# Designing a minibinder against a Vibrio lysozyme inhibitor domain

A lone arginine stands among the mostly uncharged residues of this binding site, which is built largely from β-strands. The target is a C-type lysozyme inhibitor domain-containing protein from Vibrio, and the binder is a 91-residue miniprotein. All structures and outcomes described here come from a computational model, and none has been checked by experiment.

Target sequence: MKPYFLMFLPLTVAAYEPVMIACPVNEEVTVSWEVKEDSLIHKIDSNRSALQSNTYTITNKNLFGELKFQNQDGDRFTTGDIMWRENANYLYTRFAVLNGKGELMSAQVQELKNCTFD

Starting binder: MREEIERVLSEALPDFNVEVDFDDDDDDDFTIYLYDEDGNEILSYEGSATEYSSGSATFQAERVSSDNKEEAIEIAFDVAEKALDVLKENQ

Backbone model:
Amino acid sequence: MKPYFLMFLPLTVAAYEPVMIACPVNEEVTVSWEVKEDSLIHKIDSNRSALQSNTYTITNKNLFGELKFQNQDGDRFTTGDIMWRENANYLYTRFAVLNGKGELMSAQVQELKNCTFD
Amino acid sequence: MREEIERVLSEALPDFNVEVDFDDDDDDDFTIYLYDEDGNEILSYEGSATEYSSGSATFQAERVSSDNKEEAIEIAFDVAEKALDVLKENQ
Repeated sequence: MKPYFLMFLPLTVAAYEPVMIACPVNEEVTVSWEVKEDSLIHKIDSNRSALQSNTYTITNKNLFGELKFQNQDGDRFTTGDIMWRENANYLYTRFAVLNGKGELMSAQVQELKNCTFD
Repeated sequence: MREEIERVLSEALPDFNVEVDFDDDDDDDFTIYLYDEDGNEILSYEGSATEYSSGSATFQAERVSSDNKEEAIEIAFDVAEKALDVLKENQ
């Protein structure tokens, strides 16, 4: 099983990789992910605060609606993964944040079922 | 609610002793503590469920050290995922 065999799949499985995923969390908050070739832009749009935006490096992705990402910003290390199912309007995300001593500072999981995919 | 969440998490995490502390005042904020068999705290998480209808849980761990970062992250995700499942069942 070699990675470049994925470049020759005869199926339209690549249609499962959206460019933009947007998910309402509640009446006030929408989260979105813009999926690029090597980067992931995460945005949180709230009617109560300024837009929050973070850019991550994609470290792994597959043709089955899964990717892994990370970012090192000074001593702060963020790592996580995303899984989606376009047919079900579904997104599942996991984030972990570690400090410069390698201590786990936060972990988050989020399941969203009302997502739109572009 | 606290006792049910503790029971479900304890069943899901049989290698740990689990304690859940809720903020009684006004939201879904809680802290989950994991202890070894000797009663030493090995991990703690602060959690907040932000929206039950969309299935979300956010946890912020207090400073937690482990010799194995990958294991610590997996435990944290497993705890968060179990807590999310419990919160969804109690809507």

The starting binder meets the target with two helices and a strand. Its third helix sets I73 against target A96 and L98, and F77 against A96, F95, A107 and that arginine, R94. On the same helix, E81 reaches target Y92 and R94, and K88 forms a salt bridge with target E111. The binder's fourth strand runs beside target L104 to V109, while its second helix meets target V25 and N26.

Every change is made in the binder. Each mutant is compared with the reference, the best design up to that point, beginning with the starting binder.

## Mutant 1: S10K/L13F/I32L

What do S10K/L13F/I32L do to the starting design?

Result: The mutant is predicted to be neutral, and the reference stays. These positions lie in the first helix, a loop and the second strand, and none engages the target before or after. Binder K69 loses its contact with target G102, at no evident cost.

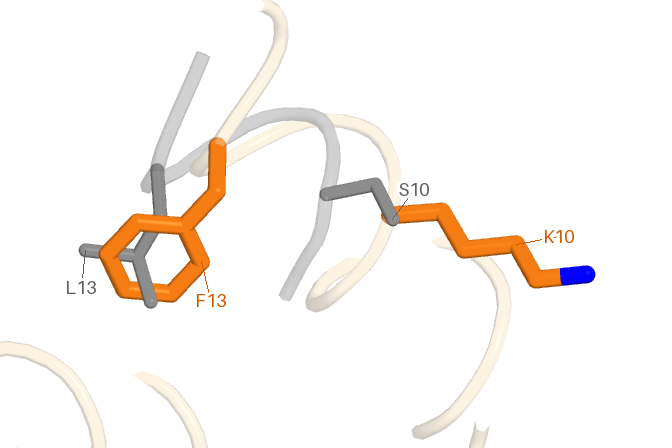
S10K and L13F are shown with no target residue in range; close-ups color old side chains gray, new ones orange and target residues blue. Only one of the repeated predictions is pictured each time, with dashes for its possible hydrogen bonds; some don't hold up in repeat predictions, and the text doesn't count them.

## Mutant 2: E51R/F59I/R63F

How does the binder respond to E51R/F59I/R63F?

Result: It comes out level in the prediction, so the changes are dropped. Reversing the charge at position 51 removes the second helix's packing against target V25 and N26, which suggests that this contact is dispensable. On the fourth strand, I59 and F63 only graze the target, much as their predecessors do, and binder K69 again leaves target G102.

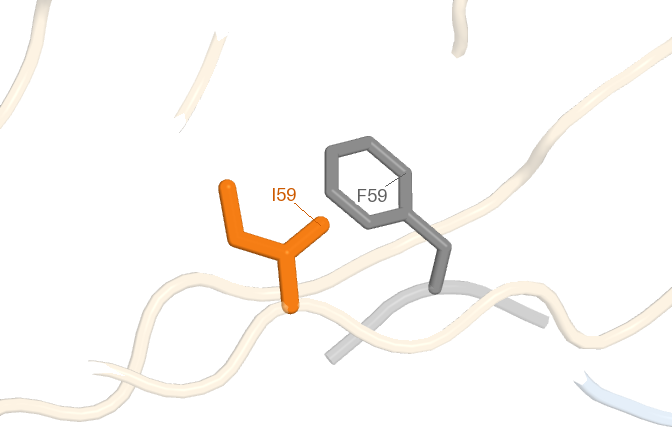
F59I is shown with the old binder overlaid on the new pose and no target residue in range.

## Mutant 3: E51H/F59R/K69V

What is the effect of E51H/F59R/K69V?

Result: This mutant is expected to be a weaker binder and is set aside. H51 gives up target V25 and N26, and V69 keeps L98 but not G102; mutant 2 tolerates those same losses. The differences here include a charged R59 brushing target L104 and M105, and binder T58 parting from target Q108. Arginine may suit this greasy stretch poorly, though its effect is not isolated.

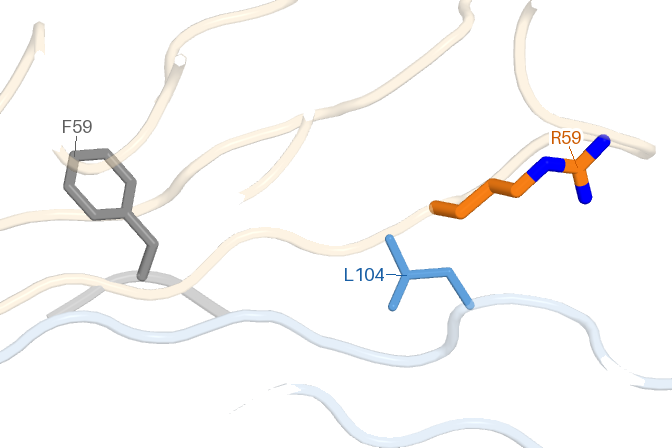
F59R is shown near target L104, with the old binder overlaid on the new pose.

## Mutant 4: A61Q/E62P

What happens with A61Q/E62P in the fourth strand?

Result: Predicted affinity is essentially unchanged, and the reference stands. Where A61 only skims the target, Q61 forms a backbone hydrogen bond with target M105. P62 rests against target L104, M105 and S106, which E62 does not engage, and binder S56 gains target Q110. Added contacts alone evidently do not guarantee a better design.

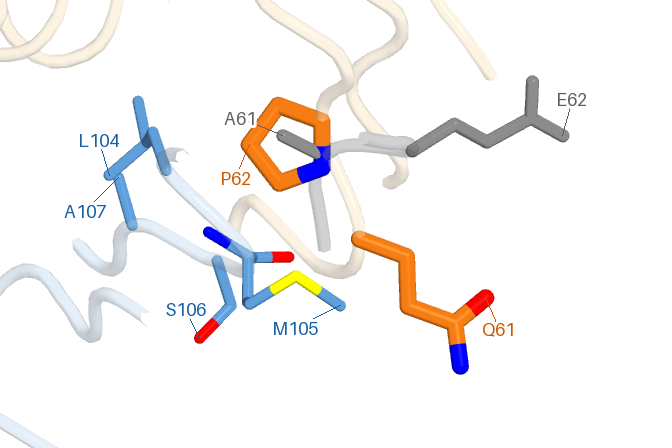
A61Q and E62P are shown with target L104, M105, S106 and A107.

## Mutant 5: A57S/A76L/F77R

How does the design fare with A57S/A76L/F77R?

Result: The combination is predicted to be strongly deleterious and is discarded. The model cannot place this mutant reliably. In the reference, F77 covers target R94, F95, A96 and A107, so an arginine there would trade a hydrophobic ring for a positive charge beside another positive charge. That is a plausible cause, but L76 could also crowd target L104 and A107, and S57 adds polarity near target V109.

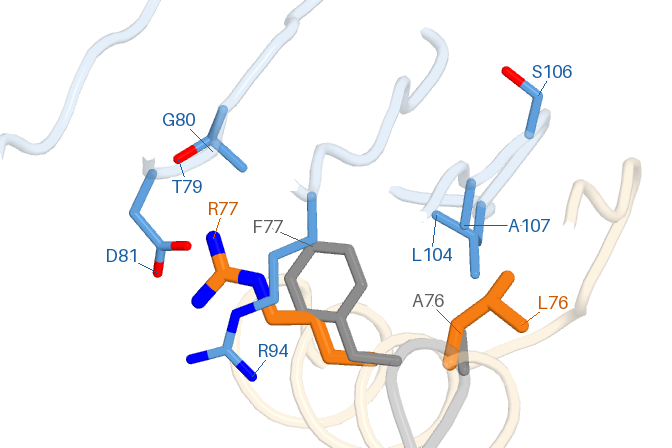
F77R and A76L are shown with target residues including D81, R94, L104 and A107.

## Mutant 6: S54N/A57I/F59L

What follows from S54N/A57I/F59L?

Result: These changes are expected to enhance affinity, and the mutant becomes the reference. Light touches at positions 57 and 59 give way to strand pairing, with I57 bonded backbone to backbone with target E111, and L59 with target V109. N54 exchanges serine's hydrogen bond to the target V25 backbone for bonds to the P24 and K113 backbones, and leans against V25. Isoleucine favors β-structure more than alanine does, which may help, but the credit belongs to the set.

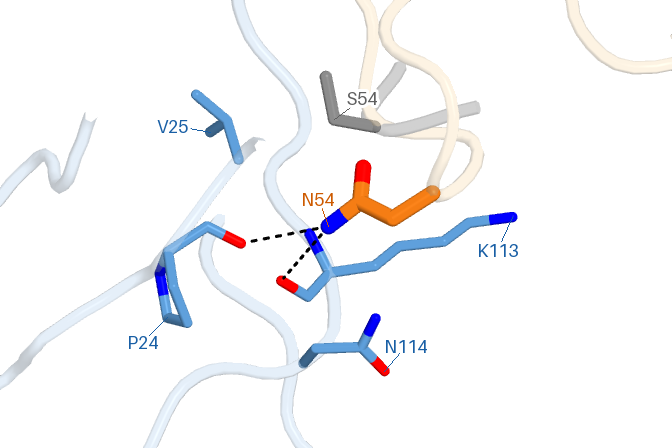
S54N is shown with target P24, V25, K113 and N114, the old binder overlaid on the new pose.

## Mutant 7: R63K/L84F

Where does R63K/L84F leave the design?

Result: The pair comes out behind in the prediction and is not kept. In the third helix, L84 sits against target V109, whereas the bulkier F84 lies against E111. Binder K88 loses its packing with that glutamate, and binder V64 loses its backbone bond to target M105. Position 63 is marginal with either side chain, so the ring may be unsettling this arrangement.

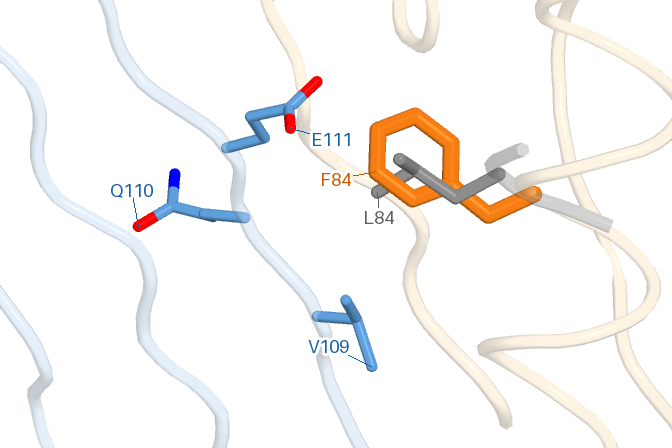
L84F is shown with target V109, Q110 and E111.

## Mutant 8: E62Y/S66Q/E70D

How does E62Y/S66Q/E70D compare with the reference?

Result: It is computed to be unfavorable, and the reference remains. Strand position 62 just brushes target M105 as either glutamate or tyrosine, while loop position 66 and helix position 70 stay clear of the target. The contacts do not explain the decline.

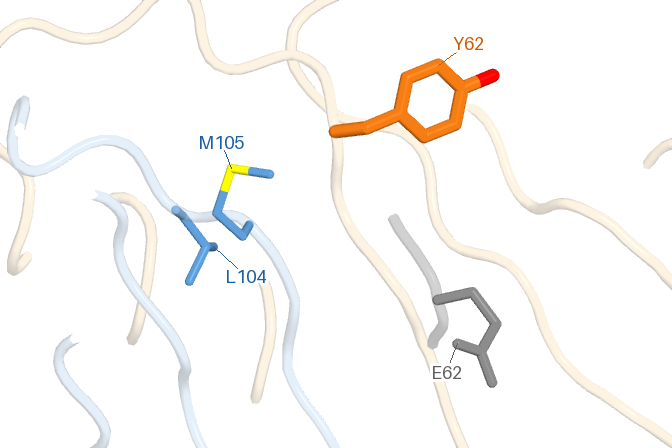
E62Y is shown with target L104 and M105, the old binder overlaid on the new pose.

## Mutant 9: S53E/S66Q/E71I

What does the model make of S53E/S66Q/E71I?

Result: The mutant comes out ahead in the prediction and takes over as the reference. None of the new side chains engages the target, and S53 is only a faint neighbor of target V25 and N26 beforehand. Yet the binder moves, and its strand pairing slides by two residues: G55 now bonds with target E111, I57 with V109 and L59 with A107. Binder Y52 leaves target V25. The new register may account for the gain, though which change brings it about is unclear.

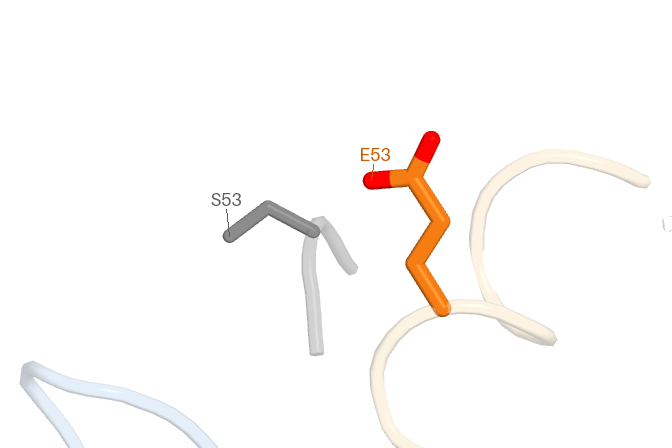
S53E is shown with the old binder overlaid on the new pose and no target residue in range.

## Mutant 10: I57L/L59T/L84K

What comes of I57L/L59T/L84K?

Result: The set is expected to reduce affinity sharply and is rejected. No dependable binding arrangement emerges. In the reference, I57 and L59 pair with the target strand and L84 covers target V109. Although the pairing uses backbone atoms, side chains influence how a strand sits. A different shape at 57, a smaller polar residue at 59 and a charge at 84 could each disturb this hydrophobic junction.

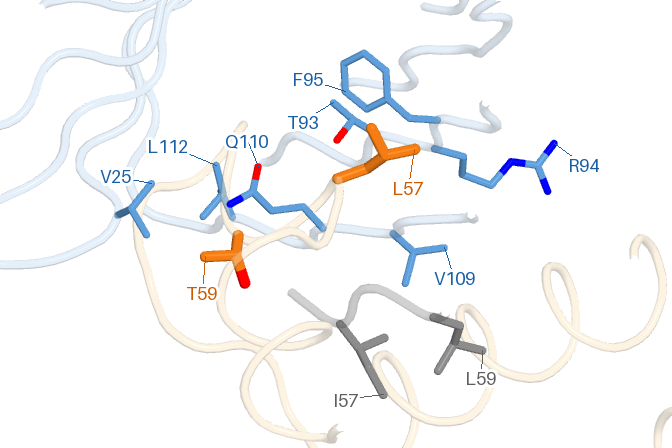
I57L and L59T are shown with target residues including F95, V109 and L112, the mutant overlaid on the reference pose.

## Mutant 11: R63K

What does R63K do on its own?

Result: The change is predicted to be beneficial and is carried forward. It keeps a positive charge on the fourth strand, and neither side chain holds a lasting contact with the target, so the interface offers no explanation. R63K also appears in mutant 7, but with another change and a different reference.

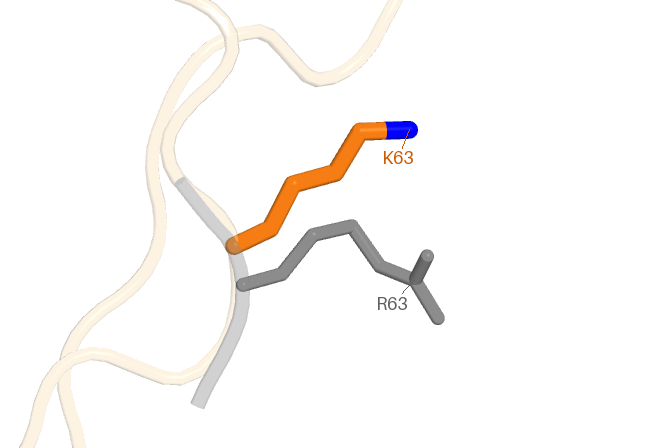
R63K is shown with no target residue in range.

## Mutant 12: L9I/Y45L

How do L9I/Y45L affect the binder?

Result: This mutant is expected to be a stronger binder, making it the new reference. Position 9, in the first helix, is away from the target throughout. In the third strand, Y45 grazes target L104 and the smaller L45 does not. With no contact gained, better packing within the binder is one possible, untested reason.

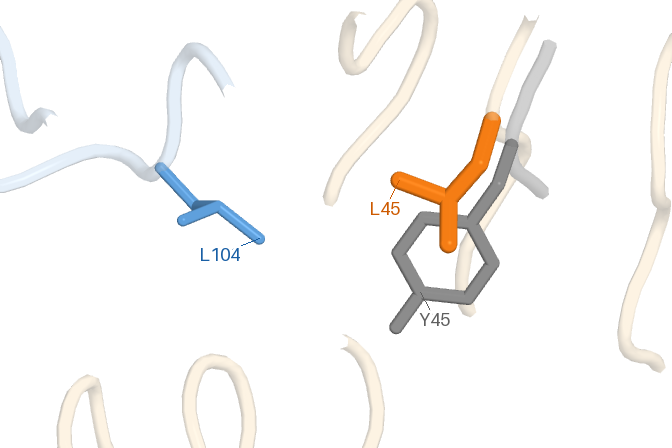
Y45L is shown near target L104.

## Mutant 13: Y52E

What is the outcome of Y52E in the second helix?

Result: The change is computed to be unfavorable and is left out. Unlike Y52, which makes no lasting contact, E52 hydrogen-bonds to target N26. However, binder N54 gives up target V25 and N26 in favor of L112 and K113, and binder T58 loses target Q108. The new bond seems to displace a better arrangement.

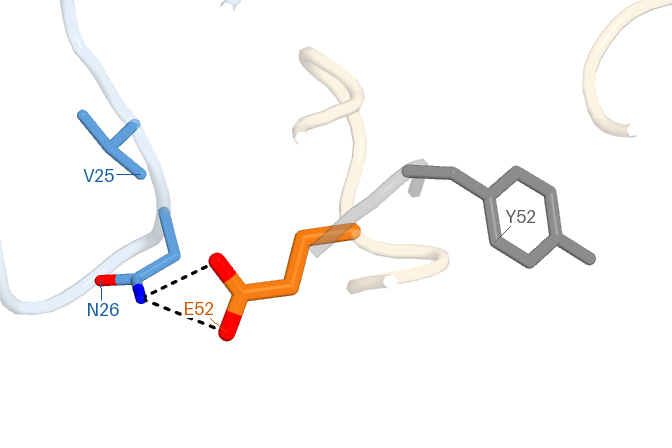
Y52E is shown with target V25 and N26, the old binder overlaid on the new pose.

## Mutant 14: L84F

How does L84F behave alone?

Result: It is predicted to be neutral, so leucine stays. This time F84 retains the contact with target V109 while also reaching E111, and binder E81 gains a salt bridge with target R94. Compared with mutant 7, this suggests that the ring is tolerated when V109 stays covered, without offering any advantage.

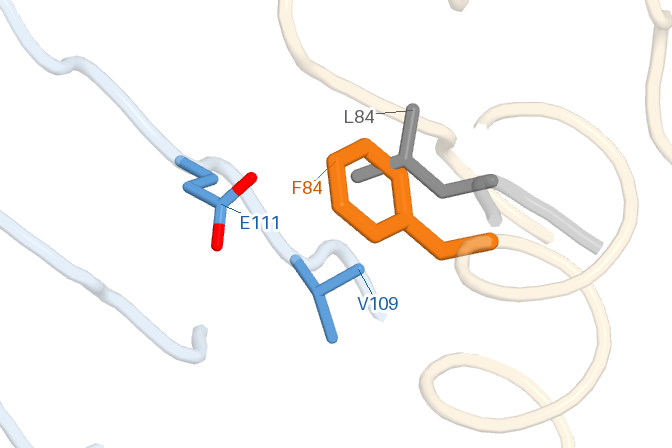
L84F is shown with target V109 and E111.

## Mutant 15: R2K/I73L/L84F

What happens when R2K/I73L/L84F are made together?

Result: The mutant comes out far behind in the prediction and is abandoned. I73 nestles against target A96 and L98, but L73 only skims T79, A96 and L104. F84 spreads over target Y92, V109 and E111 as the binder shifts, and binder G55 and I57 lose their strand pairing. Since L84F alone is neutral and position 2 is off the interface, I73L is the likeliest cause, perhaps in combination with F84.

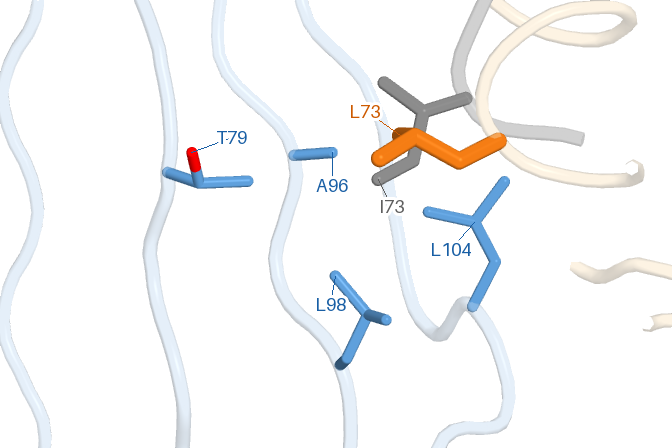
I73L is shown with target T79, A96, L98 and L104.

## Mutant 16: L87I

What is the effect of L87I in the third helix?

Result: The prediction is about the same, and the change is not adopted. Neither isomer engages the target. The salt bridge between binder E81 and target R94 appears again, with no evident benefit.

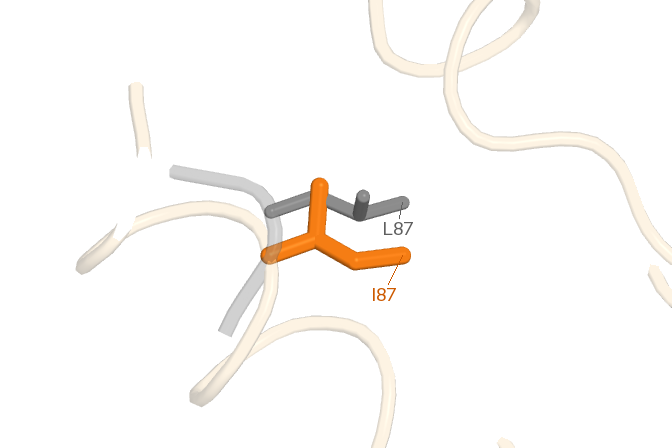
L87I is shown with no target residue in range.

## Mutant 17: E81A

How does the interface respond to E81A?

Result: The change is computed to make little difference, and the reference is retained. E81 both packs against and hydrogen-bonds to target Y92, whereas A81 merely brushes Y92 and V109. Binder N54 also loses its bond to target N26. These polar contacts apparently contribute little, perhaps because water can replace them.

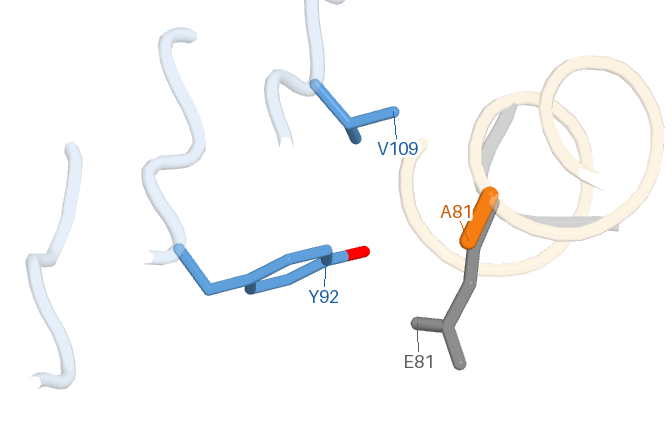
E81A is shown with target Y92 and V109.

## The final design

The best design overall is mutant 12, which carries L9I/Y45L/S53E/S54N/A57I/F59L/R63K/S66Q/E71I. It comes out far ahead of the starting binder in the prediction, and its interface is modelled with confidence.

Final binder: MREEIERVISEALPDFNVEVDFDDDDDDDFTIYLYDEDGNEILSLEGSATEYENGSITLQAEKVSQDNKEIAIEIAFDVAEKALDVLKENQ

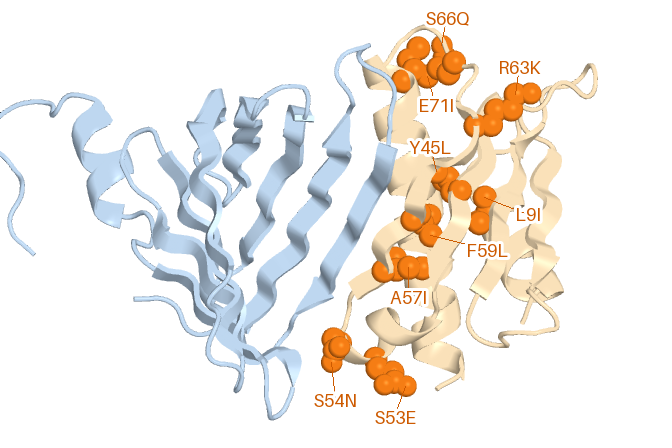
The final complex has the target in pale blue, the binder in pale orange and side chains that differ from the start as orange spheres.

## What does this target want from a binder?

The predictions favor a binder strand paired with the target's strand edge, with binder G55, I57, L59 and A61 bonded to target E111, V109, A107 and M105. Hydrophobic residues at 57 and 59 accompany this pairing. Alongside it, binder T58 meets target Q108, and N54 lies against target V25.

They also favor a helix with a hydrophobic face: isoleucine at 73 against target A96 and L98, phenylalanine at 77 over R94, F95, A96 and A107, and leucine or phenylalanine at 84 against V109. Binder K88 complements target E111 throughout the final arrangement, though it is never varied, and the glutamate at 81 appears optional.

The models argue against positive charges at 59, 77 and 84 and against reshaping I73, although all of that evidence comes from combined changes. Glutamate at 52 is disfavored on its own. Extra contacts bring no dependable predicted gain, and changes away from the interface can matter, so each is best judged by its computed effect on the whole complex.